How does a nanobody grip a surface where greasy side chains sit among polar strands and loops? It has to cover the hydrophobic groups while finding partners for the polar ones it takes out of water. The target here is an aldehyde-activating protein from Alphaproteobacteria, possibly one domain of it. All structures and binding outcomes below are computed, not measured.

Target: MLISGQCLCGAVHYRGETEPQFQVKCYCTDCRKSSAAGHAAMMGFAREAIAVSGEVKEFHSRADSGTEVARAFCPICGSGIYSKNAAMPHLIFLRASTLDNPDLFAPQIVVWAARAPSWDPVAKGIQAFSEGPPRG

Starting nanobody: EVQLVESGGGLVQAGGSLRLFCAASGFTLRRIPIAWLRQAPGKRREWVALIISDEFTFYADSVKDRFTISRDNAKNTVSLQMNSLKPEDTAIYFCARLYNGKLDLWGQGTQVTVSS

This is the structural model for those sequences.
């Protein structure tokens, strides 16, 4: 699969030729706030399979599980590009909203579904988990 | 040649416990998301638990706080500890690998029967 995407202004872009290891919608509070939407739509890839070009800025935080998460965004236009989770050091999670072809995103699961706001409901026909990992 | 094989199923009385194992051969389970699913007679297959990493585990509401999914990288296995079993937990239990955006490798299943 050819994967490509870019931020709103085009200064940051990525490319890869690989298959995603998994595809998820996350409704946790950190994902909601960092995506500026009701949830984050994310595709997990092997880090070495994705080439990111352009300058990103990373915001580092600790998830409810206690795991460190880095969220990269374009410092010019603010677009969220990817996240990296220390519990899964081999993966990079690309924001599906930045895909050049957004229809390549085919989510299989929803996590933290109990946190879905009323205006962004969980779609029917997809496996949804009400809660995520226990707090660390 | 890659395989997943479930074991540990059997007959148990309500309130009892059982531990299922999912063993991989031909590839390592390390860092690979593994799901447990189950299918009761006449019912659709449903997700029970998912392990993405040791810190990222998810459970269906019906089994939360009773079931625990875990990984043993040294033995190349994922296990499902099932406590406080109910007759409604009676099903064939399958483990499956989540890879390339789908559940692409399945075990043959192991029967769990919970008697009242």
């Amino acid at each position: 699969m050819l994967i490509s995407g870019q931020c709103l202004c085009g200064a940051v872009h990525y490319r890869g030729e690989t298959e995603p290891q998994f595809q998820v919608k996350c409704y946790c509070t950190d994902c909601r706030k960092s995506s500026a939407a009701g949830h984050a739509a994310m595709m997990g890839f092997a880090r070495e399979a994705i080439a990111v070009s352009g300058e990103v800025k990373e915001f580092h935080s600790r998830a409810d599980s206690g795991t460190e998460v880095a969220r990269a965004f374009c410092p010019i236009c603010g677009s969220g590009i990817y996240s990296k989770n220390a519990a899964m050091p081999h993966l990079i999670f690309l924001r599906a909203s930045t895909l050049d072809n957004p229809d390549l995103f085919a989510p299989q699961i929803v996590v933290w579904a109990a946190r879905a706001p009323s205006w962004d409901p969980v779609a029917k026909g997809i496996q949804a988990f009400s809660e995520g990992p226990p707090r660390g | 040649e890659v395989q997943l094989v479930e074991s540990g199923g059997g007959l148990v009385q309500a309130g009892g416990s059982l531990r299922l194992f999912c063993a991989a051969s031909g590839f390592t389970l390390r860092r690979i998301p593994i799901a447990w699913l189950r299918q009761a007679p006449g019912k659709r297959r449903e997700w029970v638990a998912l392990i993405i990493s040791d810190e990222f585990t998810f459970y269906a509401d019906s089994v939360k706080d009773r079931f625990t999914i875990s990984r043993d990288n040294a033995k190349n296995t994922v296990s499902l500890q099932m406590n406080s079993l109910k007759p409604e937990d009676t099903a064939i239990y399958f483990c499956a690998r989540l890879y390339n955006g789908k559940l692409d490798l399945w075990g043959q299943g192991t029967q769990v029967t919970v008697s009242s």

Numbering runs sequentially along each chain, without an antibody scheme. Initially, binder Pro33 and Ile52 meet target Phe22, while binder Trp47, Leu50 and Phe58 gather around target Phe129. Each trial modifies the template, the best design so far, and its substitutions are kept only if the prediction improves.

## Trial 1

Pro33Ser/Ile52Leu weakens the modelled interaction. Leu52 in CDR2 still reaches target Phe22, but Ser33 in CDR1 gives up the contact that proline makes with that ring. Lost hydrophobic cover is a plausible cause, though the two substitutions are not separated.

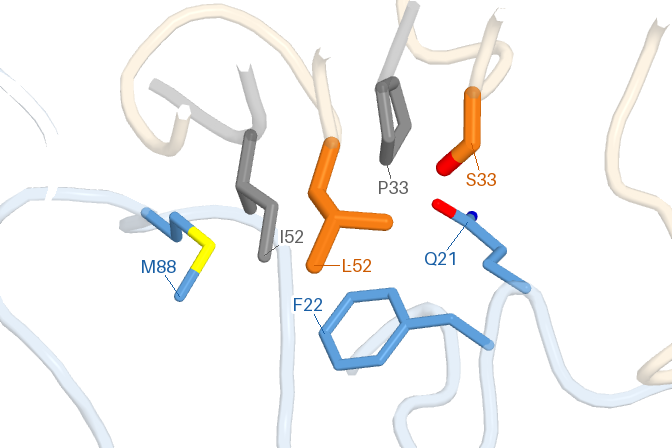
Pro33Ser/Ile52Leu near target Gln21, Phe22 and Met88, with old side chains gray, new ones orange and target residues blue. Each close-up shows one of several predicted models, with close polar atoms joined by dashes; the text goes by what most predictions agree on, which may be fewer bonds.

## Trial 2

With Tyr59Ser/Tyr99Leu, the modelled interaction is about unchanged, and the template stays. Both tyrosines are peripheral. Binder position 59 grazes target Phe129 either way, and position 99 in CDR3 loses only a faint contact with target Gln21.

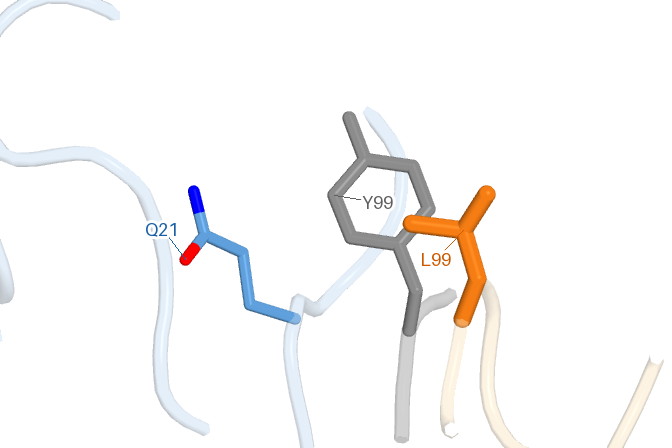
Tyr99Leu beside target Gln21.

## Trial 3

Ile52Met/Glu55Ile/Phe58Trp, all in CDR2, gives a weaker modelled interaction. The nanobody adopts a different pose: Met52 keeps target Phe22 and adds Gln108, while position 55 moves from target Ala87 to Gln21 and Leu91. Trp58 lies against target Pro133 and Pro134, without phenylalanine's contacts to Val111, Phe129 and Gly132. Leaving that patch may be the cost.

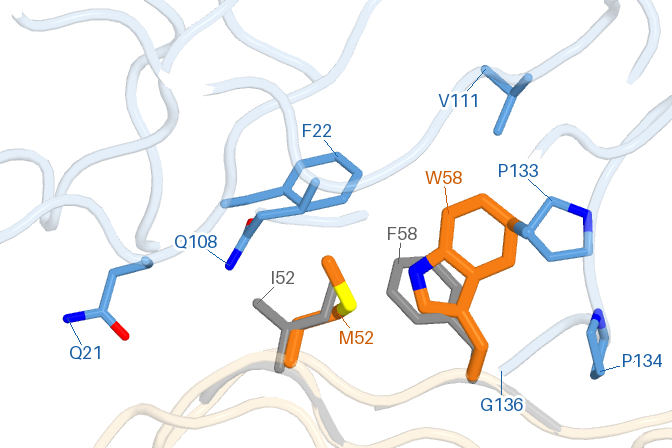
Ile52Met/Phe58Trp near target Phe22, Gln108, Val111 and Pro133, with the old binder laid onto the new pose.

## Trial 4

Arg31Asp/Gly101Ser makes the modelled interaction stronger and becomes the template. Position 31 in CDR1 rests against target His90 before and after. In CDR3, Ser101 retains glycine's backbone hydrogen bond to target Gln108 and adds bonds to Gln23 and the backbones of Pro20 and Gln21. A small hydroxyl side chain seems well suited to this polar stretch, although the charge reversal at 31 may contribute too.

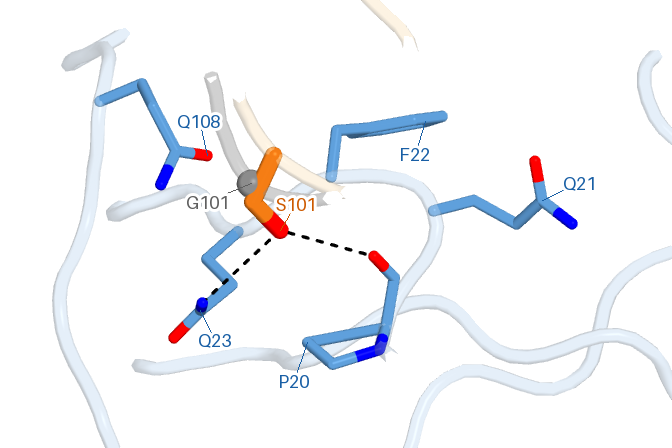
Gly101Ser among target Pro20, Gln21, Gln23 and Gln108.

## Trial 5

After Arg30Ile/Phe56Trp, the modelled interaction gets stronger, and both substitutions are carried forward. Neither residue at CDR1 position 30 has a lasting target contact. Trp56 in CDR2 keeps target Met88 but loses Pro133, so local contacts do not explain the gain. It may be indirect: binder Glu55 now hydrogen-bonds to target Thr67, and the backbone of binder Asn100 pairs with that of target Gln21.

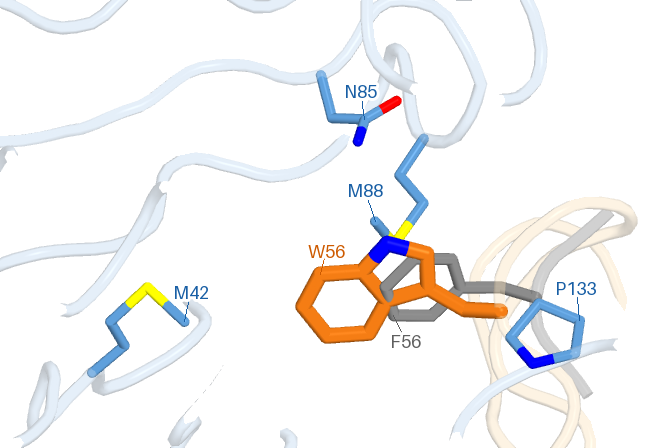
Phe56Trp near target Met88 and Pro133.

## Trial 6

Asp31Glu/Leu50Gly/Glu55Asp leaves the modelled interaction much weaker. Glu31 gains hydrogen bonds to target His90, and Asp55 bonds to target Ser65 as well as Thr67. Gly50, however, loses leucine's contacts with target Ile109 and Phe129. Binder Pro33 also leaves target Phe22, and binder Asn100 loses its backbone pairing. The new polar bonds apparently cannot make up for these losses.

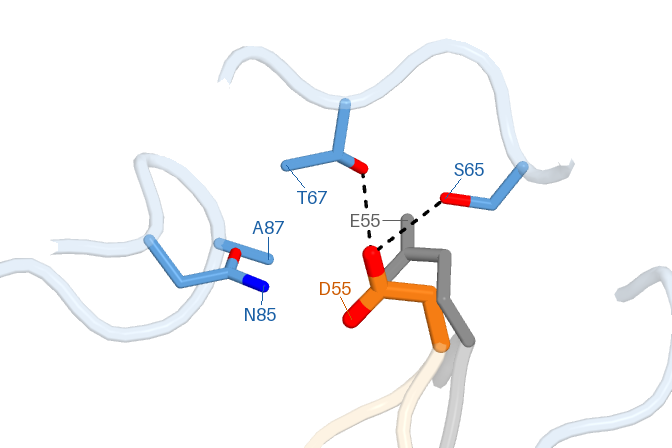
Glu55Asp beside target Ser65, Thr67 and Ala87.

## Trial 7

Asp31Gly/Ser101Gly sharply weakens the modelled interaction. Gly31 only brushes target Gln21 and His90, and Gly101 loses serine's whole hydrogen-bond network. Nearby, binder Leu98 releases target Phe22, and Asn100 no longer pairs with target Gln21. This suggests that Ser101 helps position CDR3, though position 31 again changes with it.

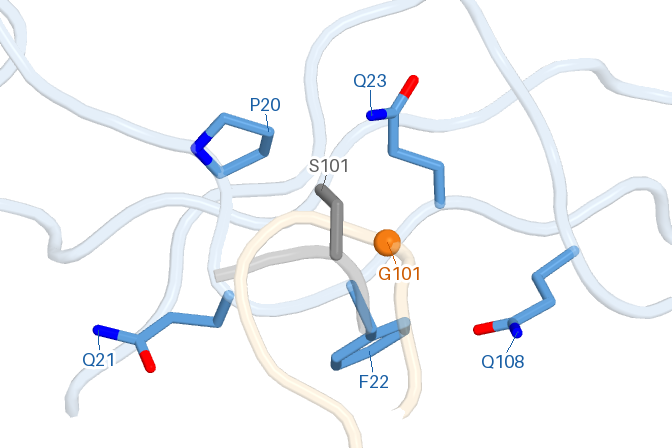
Ser101Gly near target Pro20, Gln21, Gln23 and Gln108.

## Trial 8

With Ile32Ala/Leu98Phe/Ser101Phe, the modelled interaction gets much weaker. Position 32 has no stable target contact in either form, and Phe98 keeps leucine's partners, target Phe22 and Gln108. Phe101 leans on target Met1, Pro20 and Gln23, but preserves only the backbone hydrogen bond to Gln108. A bulky ring is probably a poor exchange for serine's bonds. Binder Asp31 also loses target His90, and Leu50 loses target Ile109.

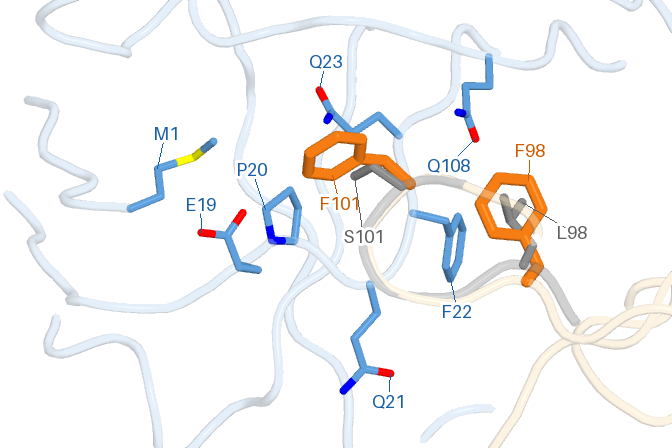
Leu98Phe/Ser101Phe against target Pro20, Phe22, Gln23 and Gln108.

## Trial 9

Leu98Thr/Asn100Met produces a far weaker modelled interaction. The shorter Thr98 only skims target Gln21 and Phe22, where leucine sits against Phe22 and Gln108. Met100 still touches target Glu19, but both it and binder Ser101 lose their backbone bonds to target Gln21. Hydrophobic contact and backbone pairing may support each other in CDR3.

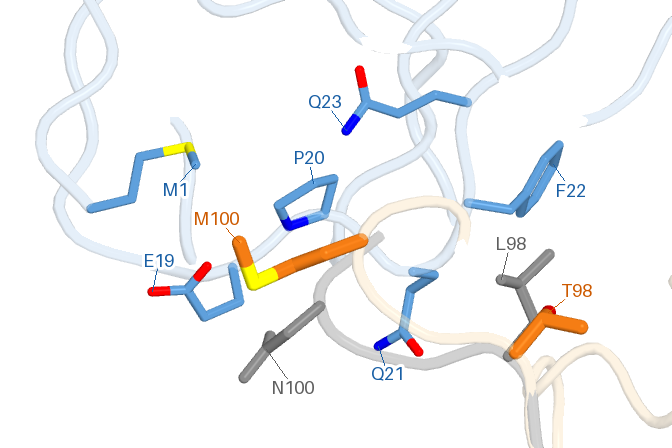
Leu98Thr/Asn100Met near target Glu19, Gln21 and Phe22, with the old binder laid onto the new pose.

## Trial 10

Ile30Leu/Asp31Gln/Ser101Gln greatly weakens the modelled interaction. Position 30 stays unengaged, and Gln31 keeps target His90. Gln101 still bonds to target Gln23 and Gln108, but not to the Pro20 and Gln21 backbone, and binder Pro33 and Leu98 both lose target Phe22. Polarity alone seems insufficient at 101, where length probably matters too.

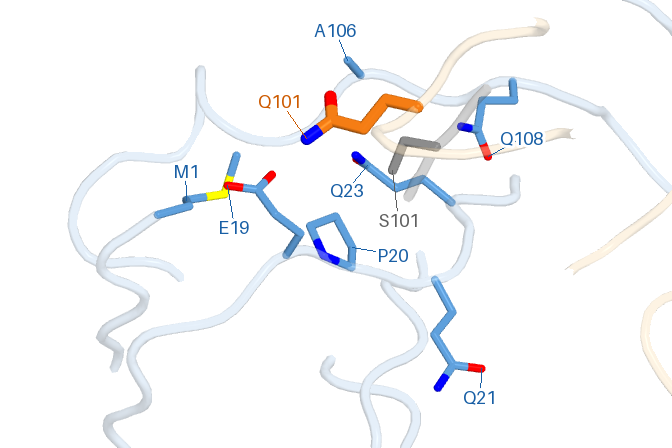
Ser101Gln among target Pro20, Gln21, Gln23 and Gln108.

## Trial 11

Under Pro33Leu/Leu50Tyr, the modelled interaction becomes much weaker. Tyr50 keeps target Ile109 and hydrogen-bonds to the Val110 backbone, but gives up Phe129. Leu33 loses target Phe22 and merely grazes Ile109. The larger tyrosine may disturb the fit, but this pair cannot show how either substitution behaves alone.

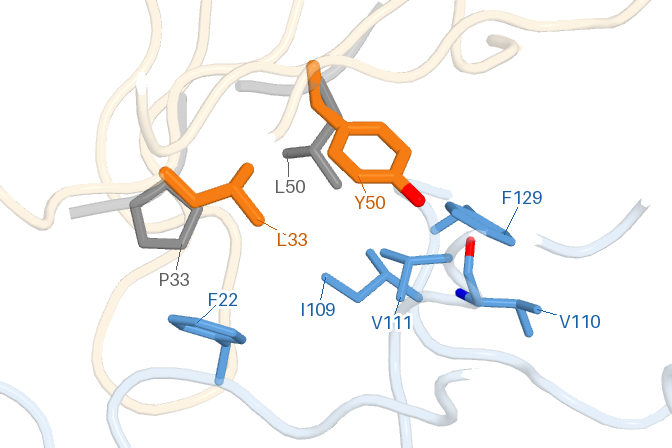
Pro33Leu/Leu50Tyr near target Phe22, Ile109, Val110 and Phe129.

## Trial 12

Ile30Phe/Pro33Gly/Tyr59His weakens the modelled interaction. Phe30 gains a contact with target His90, and His59 remains marginal beside target Phe129. Gly33 scarcely reaches target Phe22, and binder Asn100 loses its backbone bond to target Gln21. As with serine at 33, reduced cover of Phe22 is a likely contributor.

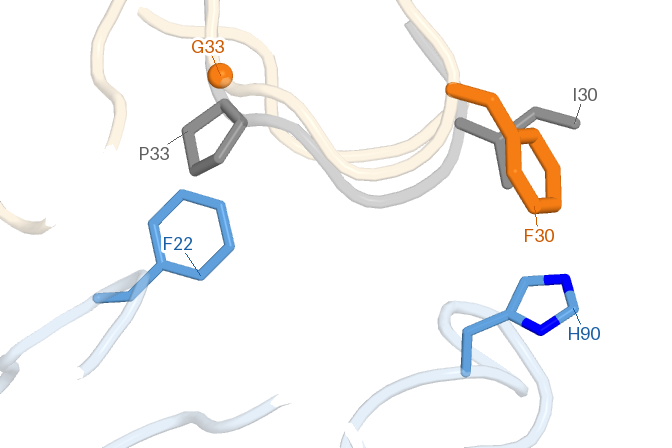
Ile30Phe/Pro33Gly beside target His90 and Phe22.

## Trial 13

Pro33Leu/Phe58Tyr/Asn100Ser strengthens the modelled interaction, giving a new template. Tyr58 keeps target Val111, Phe129 and Gly132, adds Glu131 and Trp112, and hydrogen-bonds to the latter. Ser100 drops target Glu19 but preserves the backbone pairing with Gln21. Leu33 here maintains contact with target Phe22, so its behavior evidently depends on the accompanying substitutions.

Elsewhere, binder Asp31, Ile52 and Ser53 gain target Gln21, Met88 and Ala87 respectively, while Glu55 loses its bond to target Thr67. Adding a hydroxyl while keeping the ring's contacts is an attractive explanation, but Tyr58 is not tested alone.

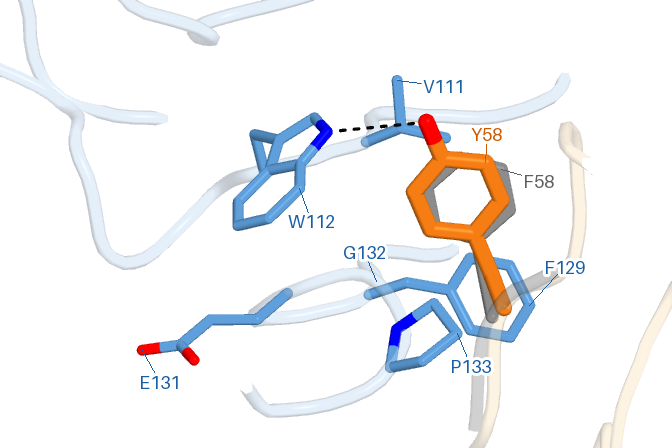
Phe58Tyr among target Val111, Trp112, Phe129, Glu131 and Gly132.

## Trial 14

With Tyr58Trp/Leu98Glu, the modelled interaction is far weaker. The variant cannot be placed reliably on the target, so contacts offer no explanation. On chemical grounds, tryptophan may be too large at 58, and glutamate would bring a charge next to target Phe22.

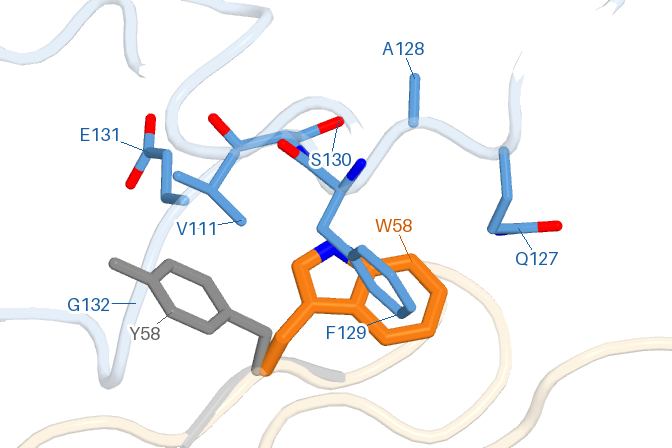
Tyr58Trp near target Val111, Phe129 and Gly132, with the variant laid onto the earlier design's pose.

## Trial 15

Leu50Gly/Ser53Gly makes the modelled interaction much weaker. Gly50 loses target Ile109 and Phe129, Gly53 retains only a light touch on target Ala87, and binder Tyr58 loses its bond to target Trp112. Binder Glu55 gains bonds to target Ser65 and Thr67, but as in trial 6, these seem unable to offset a gap at 50.

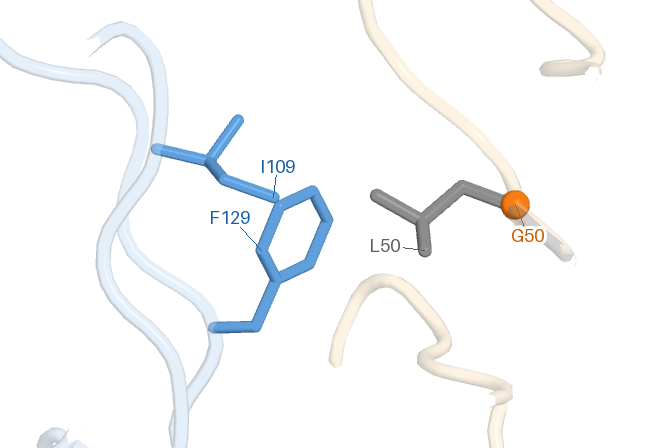
Leu50Gly opposite target Ile109 and Phe129.

## What the target wants

The best design is the template from trial 13, carrying Arg30Ile/Arg31Asp/Pro33Leu/Phe56Trp/Phe58Tyr/Asn100Ser/Gly101Ser. Its modelled interaction is much stronger than that of the starting nanobody, and its interface is predicted with confidence.

Final nanobody: EVQLVESGGGLVQAGGSLRLFCAASGFTLIDILIAWLRQAPGKRREWVALIISDEWTYYADSVKDRFTISRDNAKNTVSLQMNSLKPEDTAIYFCARLYSSKLDLWGQGTQVTVSS

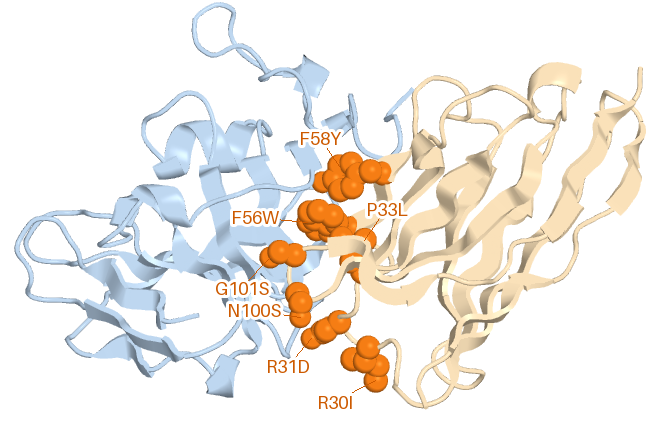
The final complex, with the target pale blue, the binder pale orange and side chains that differ from the start as orange spheres.

The predictions favor hydrophobic cover of both target phenylalanines. Binder Leu33, Ile52 and Leu98 surround Phe22, with proline also serving at 33. Binder Trp47, Leu50 and Tyr58 cover the patch formed by target Ile109, Val111 and Phe129, and Tyr58 also bonds to target Trp112. Alongside, binder Trp56 meets target Met88, and Asp31 meets target His90. At the target's Pro20 to Gln23 stretch, the favored arrangement is a small serine at binder position 101, with backbone pairing from 100 and 101.

Since substitutions come in groups, the warnings are inferences. The predictions disfavor designs with glycine or serine at 33, glycine or tyrosine at 50, tryptophan at 58, polar residues at 98, and glycine or long side chains at 101. They favor extra hydrogen bonds when the hydrophobic contacts and CDR3 backbone pairing remain intact.